# A minibinder along the strand edge of a HicB antitoxin

A histidine stands on a helix of the target, beside an accessible β-strand and one turn from an aspartate. The target is a HicB family antitoxin from a type II toxin-antitoxin system of an unclassified Castellaniella, and the binder has 71 residues.

Target sequence: MSNVLEYKGYLGTVEFSVEDNCLCGKVEFINDLILFEGTSIKEIQQAFRDAIDHYLQSCAARQVPPEHPFKGSFNVRVGRDLHQKAAYEARRRGVALNELIIQALKNEMRASG

Starting binder: QLPPVPIIFAMRGPNGERRPADVILEPKNEELSPEELYRKGMELRRKIKRGELPPKGTIIDDDEEEEEDDQ

All structures and effects on binding described here come from prediction rather than laboratory testing.

The histidine is target H54. Initially, the binder's first strand pairs with target L33, L35 and E37 through the backbone of I8 and A10. Its second strand crosses H54, and its helix lies over target L33 and L35, reaching the acidic E19, D20 and E37. Each trial mutates the current lead, at first the starting binder.

## The binder helix and the paired strands

Trial 1, M42N+R46E, scores below the start. In the binder helix, M42 grazes target D20, C24 and L35, while R46 forms salt bridges with target E19 and D20. Glutamate could be repelled there, but the variant cannot be placed reliably, and either mutation may be responsible.

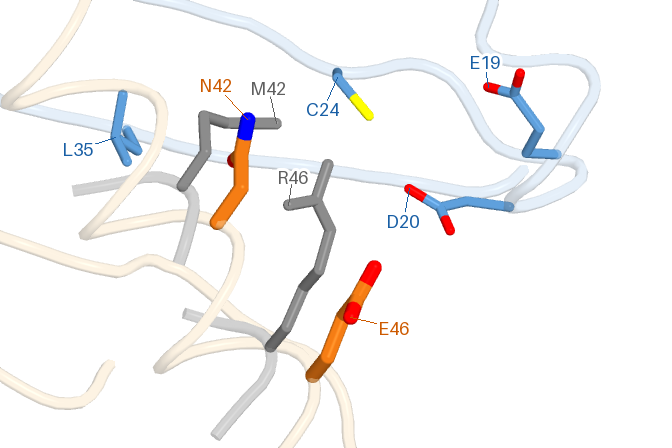
R46E and M42N near target E19, D20, C24 and L35, with old side chains gray, new ones orange and target residues blue. Only one of the repeated predictions is pictured each time, with dashes for its possible hydrogen bonds; the text counts only contacts that most of the models share.

The predicted effect of trial 2, F9E+A10L+P20I+Y38Q, is negative. Originally, binder F9 and Y38 cover target L35, A10 fits against target F36 and A51, and P20 rests on target H54. Polar replacements for the aromatics may cover L35 poorly, though the uncertain docking leaves this an inference.

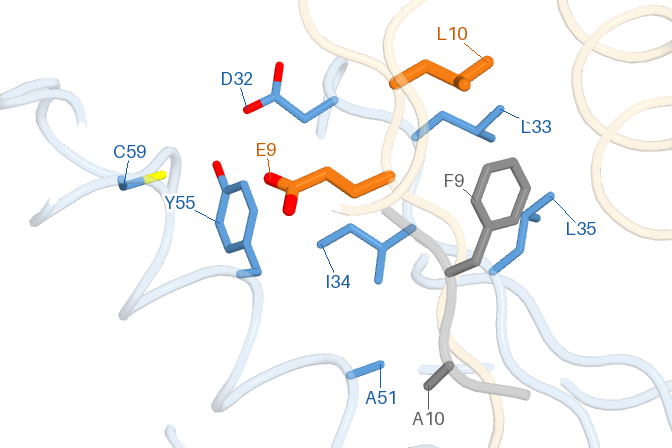
A10L and F9E, laid onto the earlier pose, near target L33, L35 and A51.

P6K, in trial 3, leaves predicted affinity about level. The proline on the first strand leans on target R62. Lysine brings hydrogen bonds with target D32, L33 and S58, but also puts positive charge near R62, and binder K49 stops packing on target E37. These effects may cancel, and the start remains the current lead.

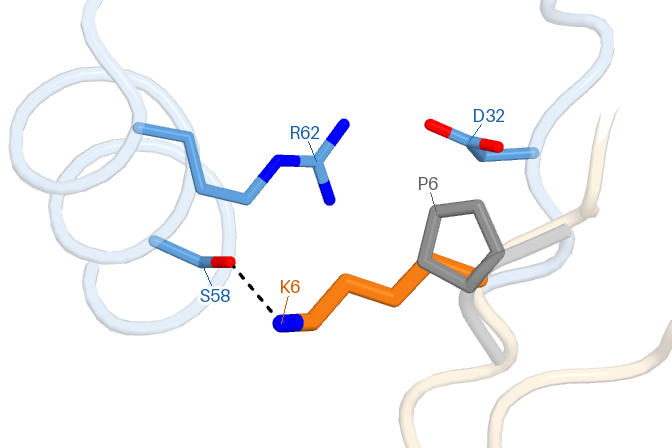
P6K with target D32, S58 and R62.

## The binder loops and the helix face

With E30R+P54S in trial 4, predicted affinity increases, and this becomes the current lead. Neither loop residue has a lasting target contact beforehand. R30 now forms a salt bridge with target D32, and binder P6 also settles against D32, while S54 stays clear. The charge reversal is a plausible cause, but is not tested alone.

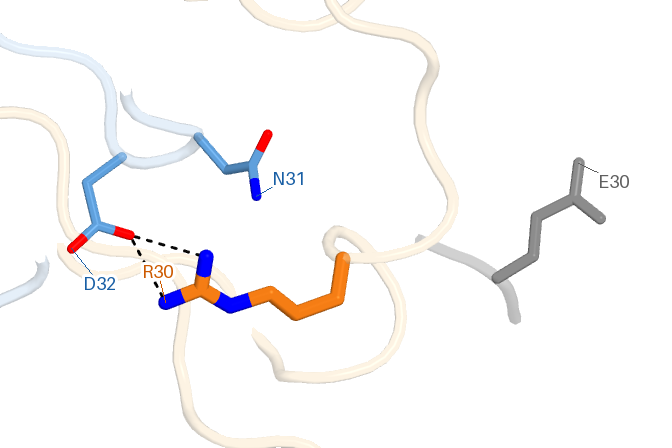
E30R near target N31 and D32, with the old binder laid onto the new pose.

Trial 5, G41W, is predicted to be very harmful. This helix glycine only brushes target L33 and L35, and the tryptophan variant has no dependable binding mode. Probably the helix lies too close to the target strand to admit an indole ring.

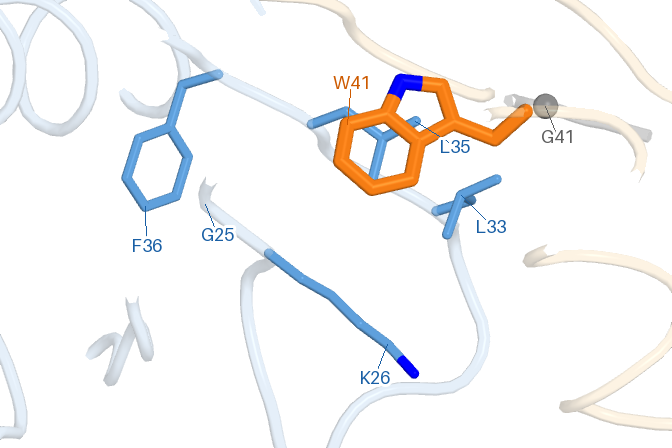
G41W, laid onto the earlier pose, near target K26, L33 and L35.

D22H+G41M, trial 6, scores far below the current lead. Binder D22, on the second strand, lightly touches target H54 and S58 beforehand, and the new contacts cannot be trusted. Crowding at position 41 would fit both methionine and tryptophan, although D22H may contribute.

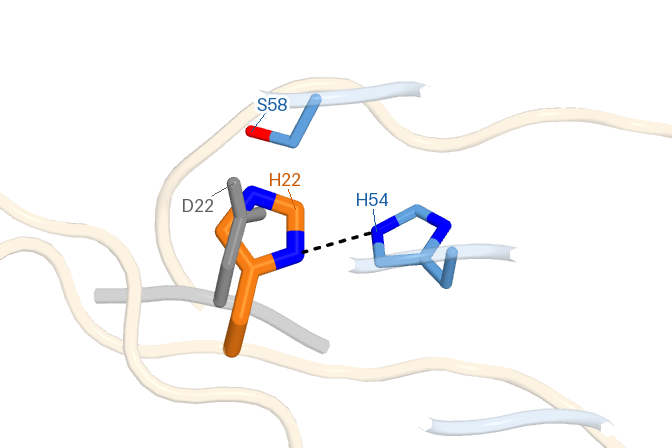
D22H beside target H54 and S58.

## Along the target helix

R18H is predicted to be harmless in trial 7, but is not kept. The second-strand arginine gives up its salt bridge with target D50, and histidine just skims target E43 and A47. The bridge from binder R30 to target D32 also disappears, so neither looks essential.

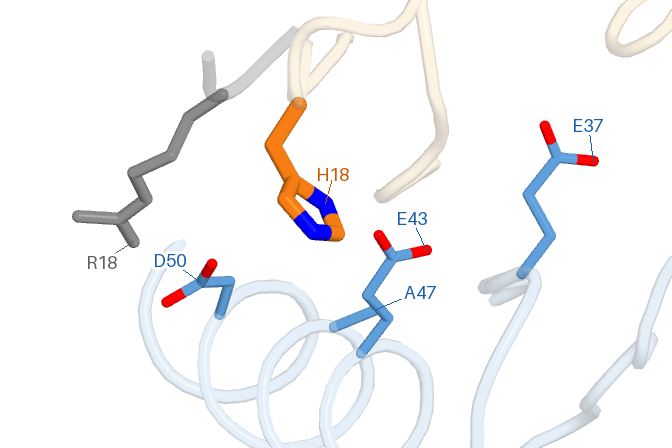
R18H with target E43, A47 and D50.

Trial 8, A10Q+A21M+I24R+L37I, scores about even and is set aside. Binder Q10 retains the backbone pairing and reaches farther, to target A47 and D50. On the second strand, M21 and R24 lose faint contacts with target H54 and R62, respectively, while binder I37 covers target L33 as leucine does. Position 10 appears to have room beyond alanine.

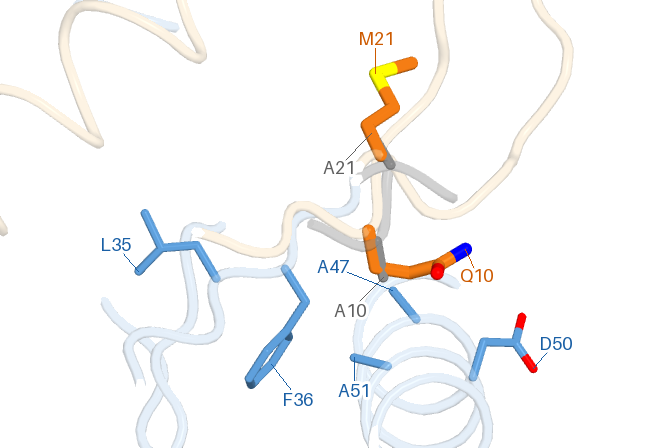
A10Q and A21M near target F36, A47, D50 and A51.

## The strand edge and its neighbours

Predicted affinity decreases with F9K+D22E in trial 9. Lysine replaces the binder ring lying on target L35, glutamate lengthens the side chain near target H54, and the placement becomes uncertain. Both charges tried at position 9 occur in lower-scoring variants, suggesting a hydrophobic preference, though neither is isolated.

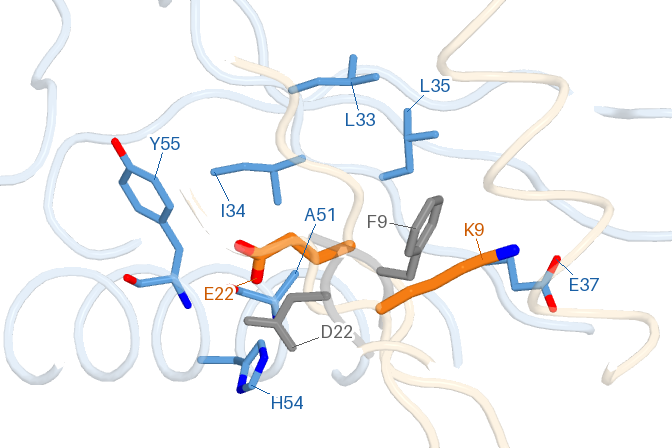
D22E and F9K, laid onto the earlier pose, near target L35 and H54.

For trial 10, I8R+L37K+Y38F+K49R, the predicted effect is negative. In the current lead, binder I8 nestles among target I34, H54 and Y55, and binder L37 covers target L33, so charging either is likely costly. The mutations at Y38, over target K26 and L35, and K49, paired with target E37, are milder. No reliable complex emerges to distinguish them.

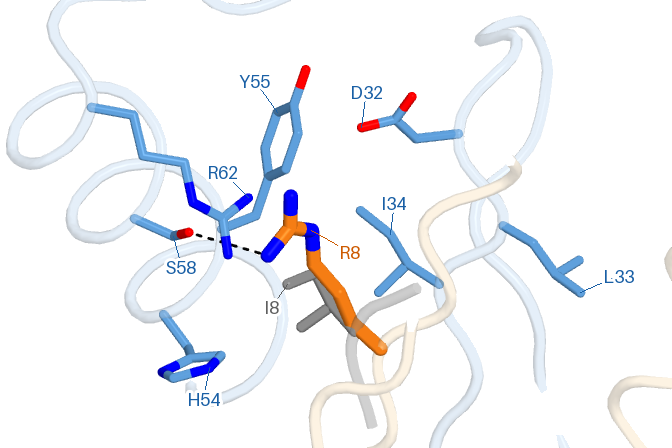
I8R among target I34, H54 and Y55.

R12A+P20R makes little predicted difference in trial 11 and is dropped. Binder R12, on the first strand, loses its salt bridge with target D50, while binder R20 forms one and still lies against target H54. One arginine may simply stand in for the other.

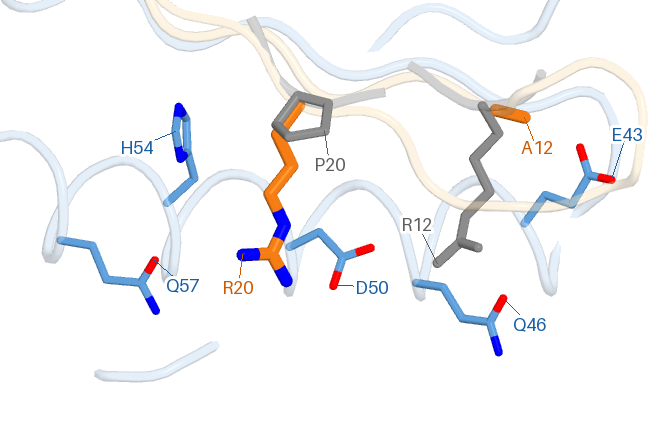
P20R and R12A near target E43, D50 and H54.

Trial 12, F9L+L37M, scores below the current lead. Binder F9 and L37 cover target L35 and L33, respectively, and both replacements remain hydrophobic. Side-chain shape may matter, but without a trustworthy structure the contacts cannot explain the decline.

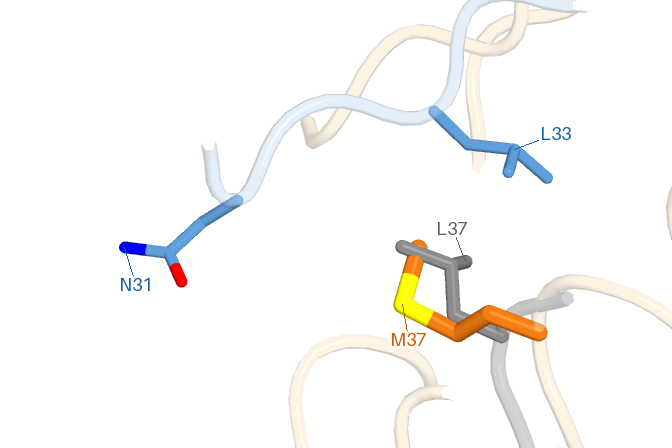
L37M beside target N31 and L33.

## Around the target histidine and the acidic patch

In trial 13, P20L sharply increases predicted affinity and becomes the current lead. Proline touches target H54, whereas leucine spans both H54 and D50. Binder R12 gains a backbone hydrogen bond to target E37, and binder I60 meets target D50, although a few other contacts fade. Leucine probably fills this surface better. It also restores a backbone NH to the strand, but so does the neutral arginine variant, which points to side-chain fit.

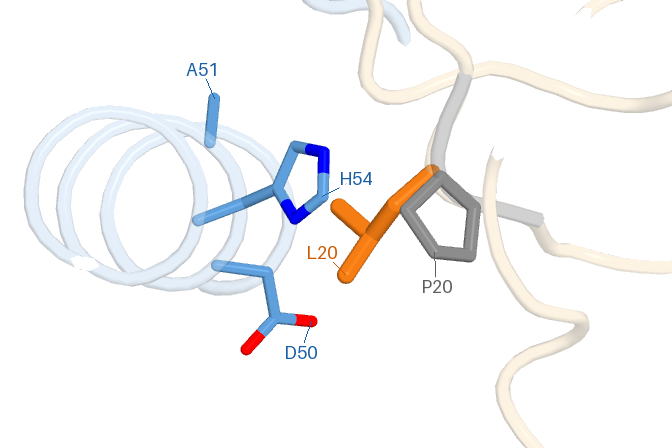
P20L with target D50, A51 and H54.

Trial 14, P6K+F9L+R19V+D61L, is predicted to be helpful and takes over as the current lead. Binder K6 replaces a loosely touching proline, hydrogen bonds with target D32, L33 and S58, and lies along target Y55 and C59, still near R62. Binder L9 keeps target L35 covered, while V19 and L61, like their predecessors, make no lasting contact.

Elsewhere, binder D22 gains a hydrogen bond to target S58 and I24 meets target R62, while L20 leaves target D50 and R46 loses its salt bridges. P6K was neutral alone and F9L appeared in a weaker-scoring pair, so the gain may depend on context or on the other mutations.

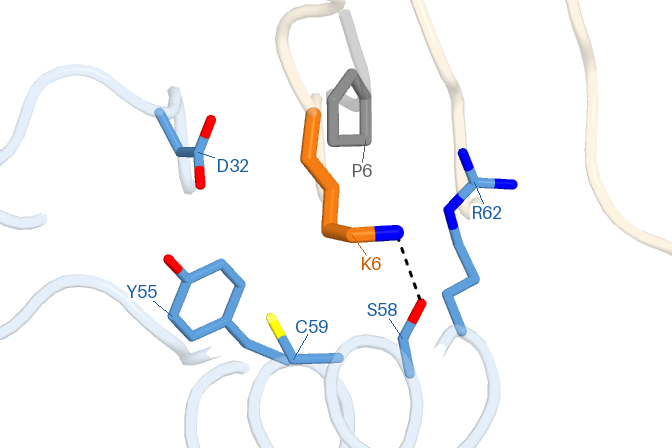
P6K with target D32, Y55, S58, C59 and R62.

The predicted effect of trial 15, I8V+R12Y+R18H+K49E, is strongly negative. Binder V8 keeps isoleucine's partners, though with less bulk. Y12 and H18 both hydrogen bond to target D50, but position 12 loses its backbone bond to target E37 and its salt bridge with target E43. Binder E49 abandons lysine's bridge to target E37. Removing so much positive charge from an acidic surface could explain the drop, with no single mutation established as the cause.

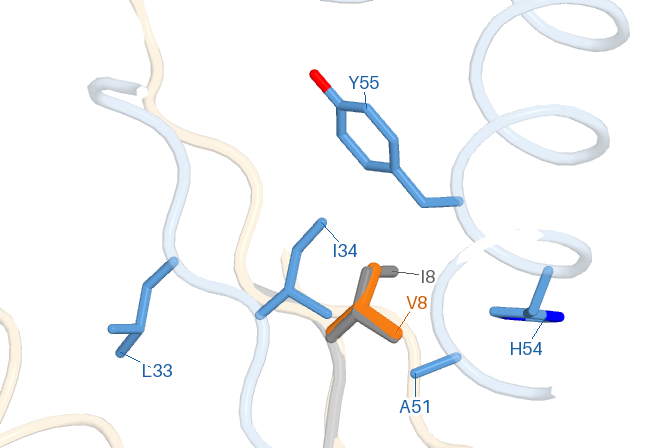
I8V among target L33, I34, A51, H54 and Y55.

V23I+K56H, trial 16, scores level with the current lead and is not retained. Neither the second-strand position nor the loop position holds a target contact before or after, consistent with the neutral result.

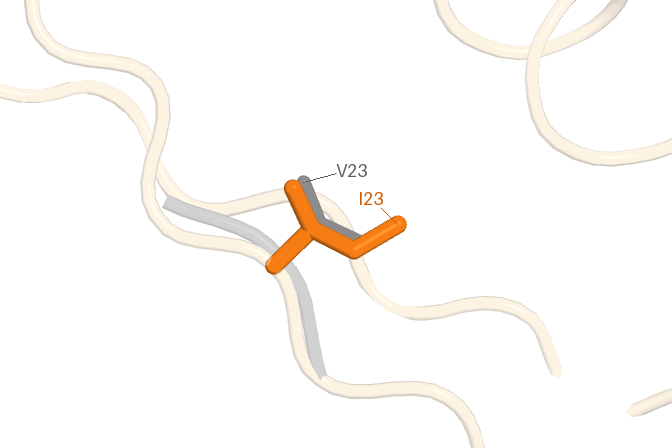
V23I, with no target residue close enough to draw.

## What the target asks of a binder

The best design comes from trial 14 and carries P6K+F9L+R19V+P20L+E30R+P54S+D61L. It scores far above the start, with a confidently predicted interface.

Final binder: QLPPVKIILAMRGPNGERVLADVILEPKNRELSPEELYRKGMELRRKIKRGELSPKGTIILDDEEEEEDDQ

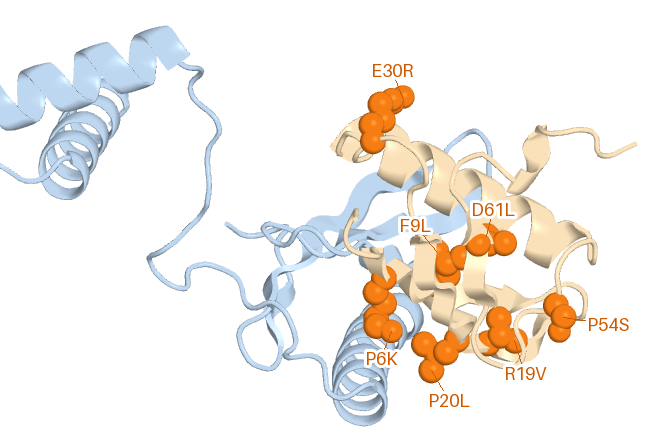
The final complex, with the target pale blue, the binder pale orange and mutated side chains as orange spheres.

The predictions favor a binder strand spanning positions 6 to 12, its backbone paired with target L33, L35 and E37. They favor hydrophobic cover on both faces: binder I8 against target I34, H54 and Y55, and binder I7, L9, L37 and Y38 over target L33 and L35. The clearest single gain is leucine at binder position 20, against target H54, with binder D22 hydrogen bonding nearby in the best design.

Around that core, the predictions favor positive side chains at binder 12, 45 and 49, facing target E43, D20 and E37, although individual salt bridges can be dispensable. Binder position 41 is best left as glycine, since bulk there goes with large predicted losses. On the less direct evidence of combined mutations, the predictions also argue against charges at binder 8, 9 and 37, and against acids facing the target's acidic patch.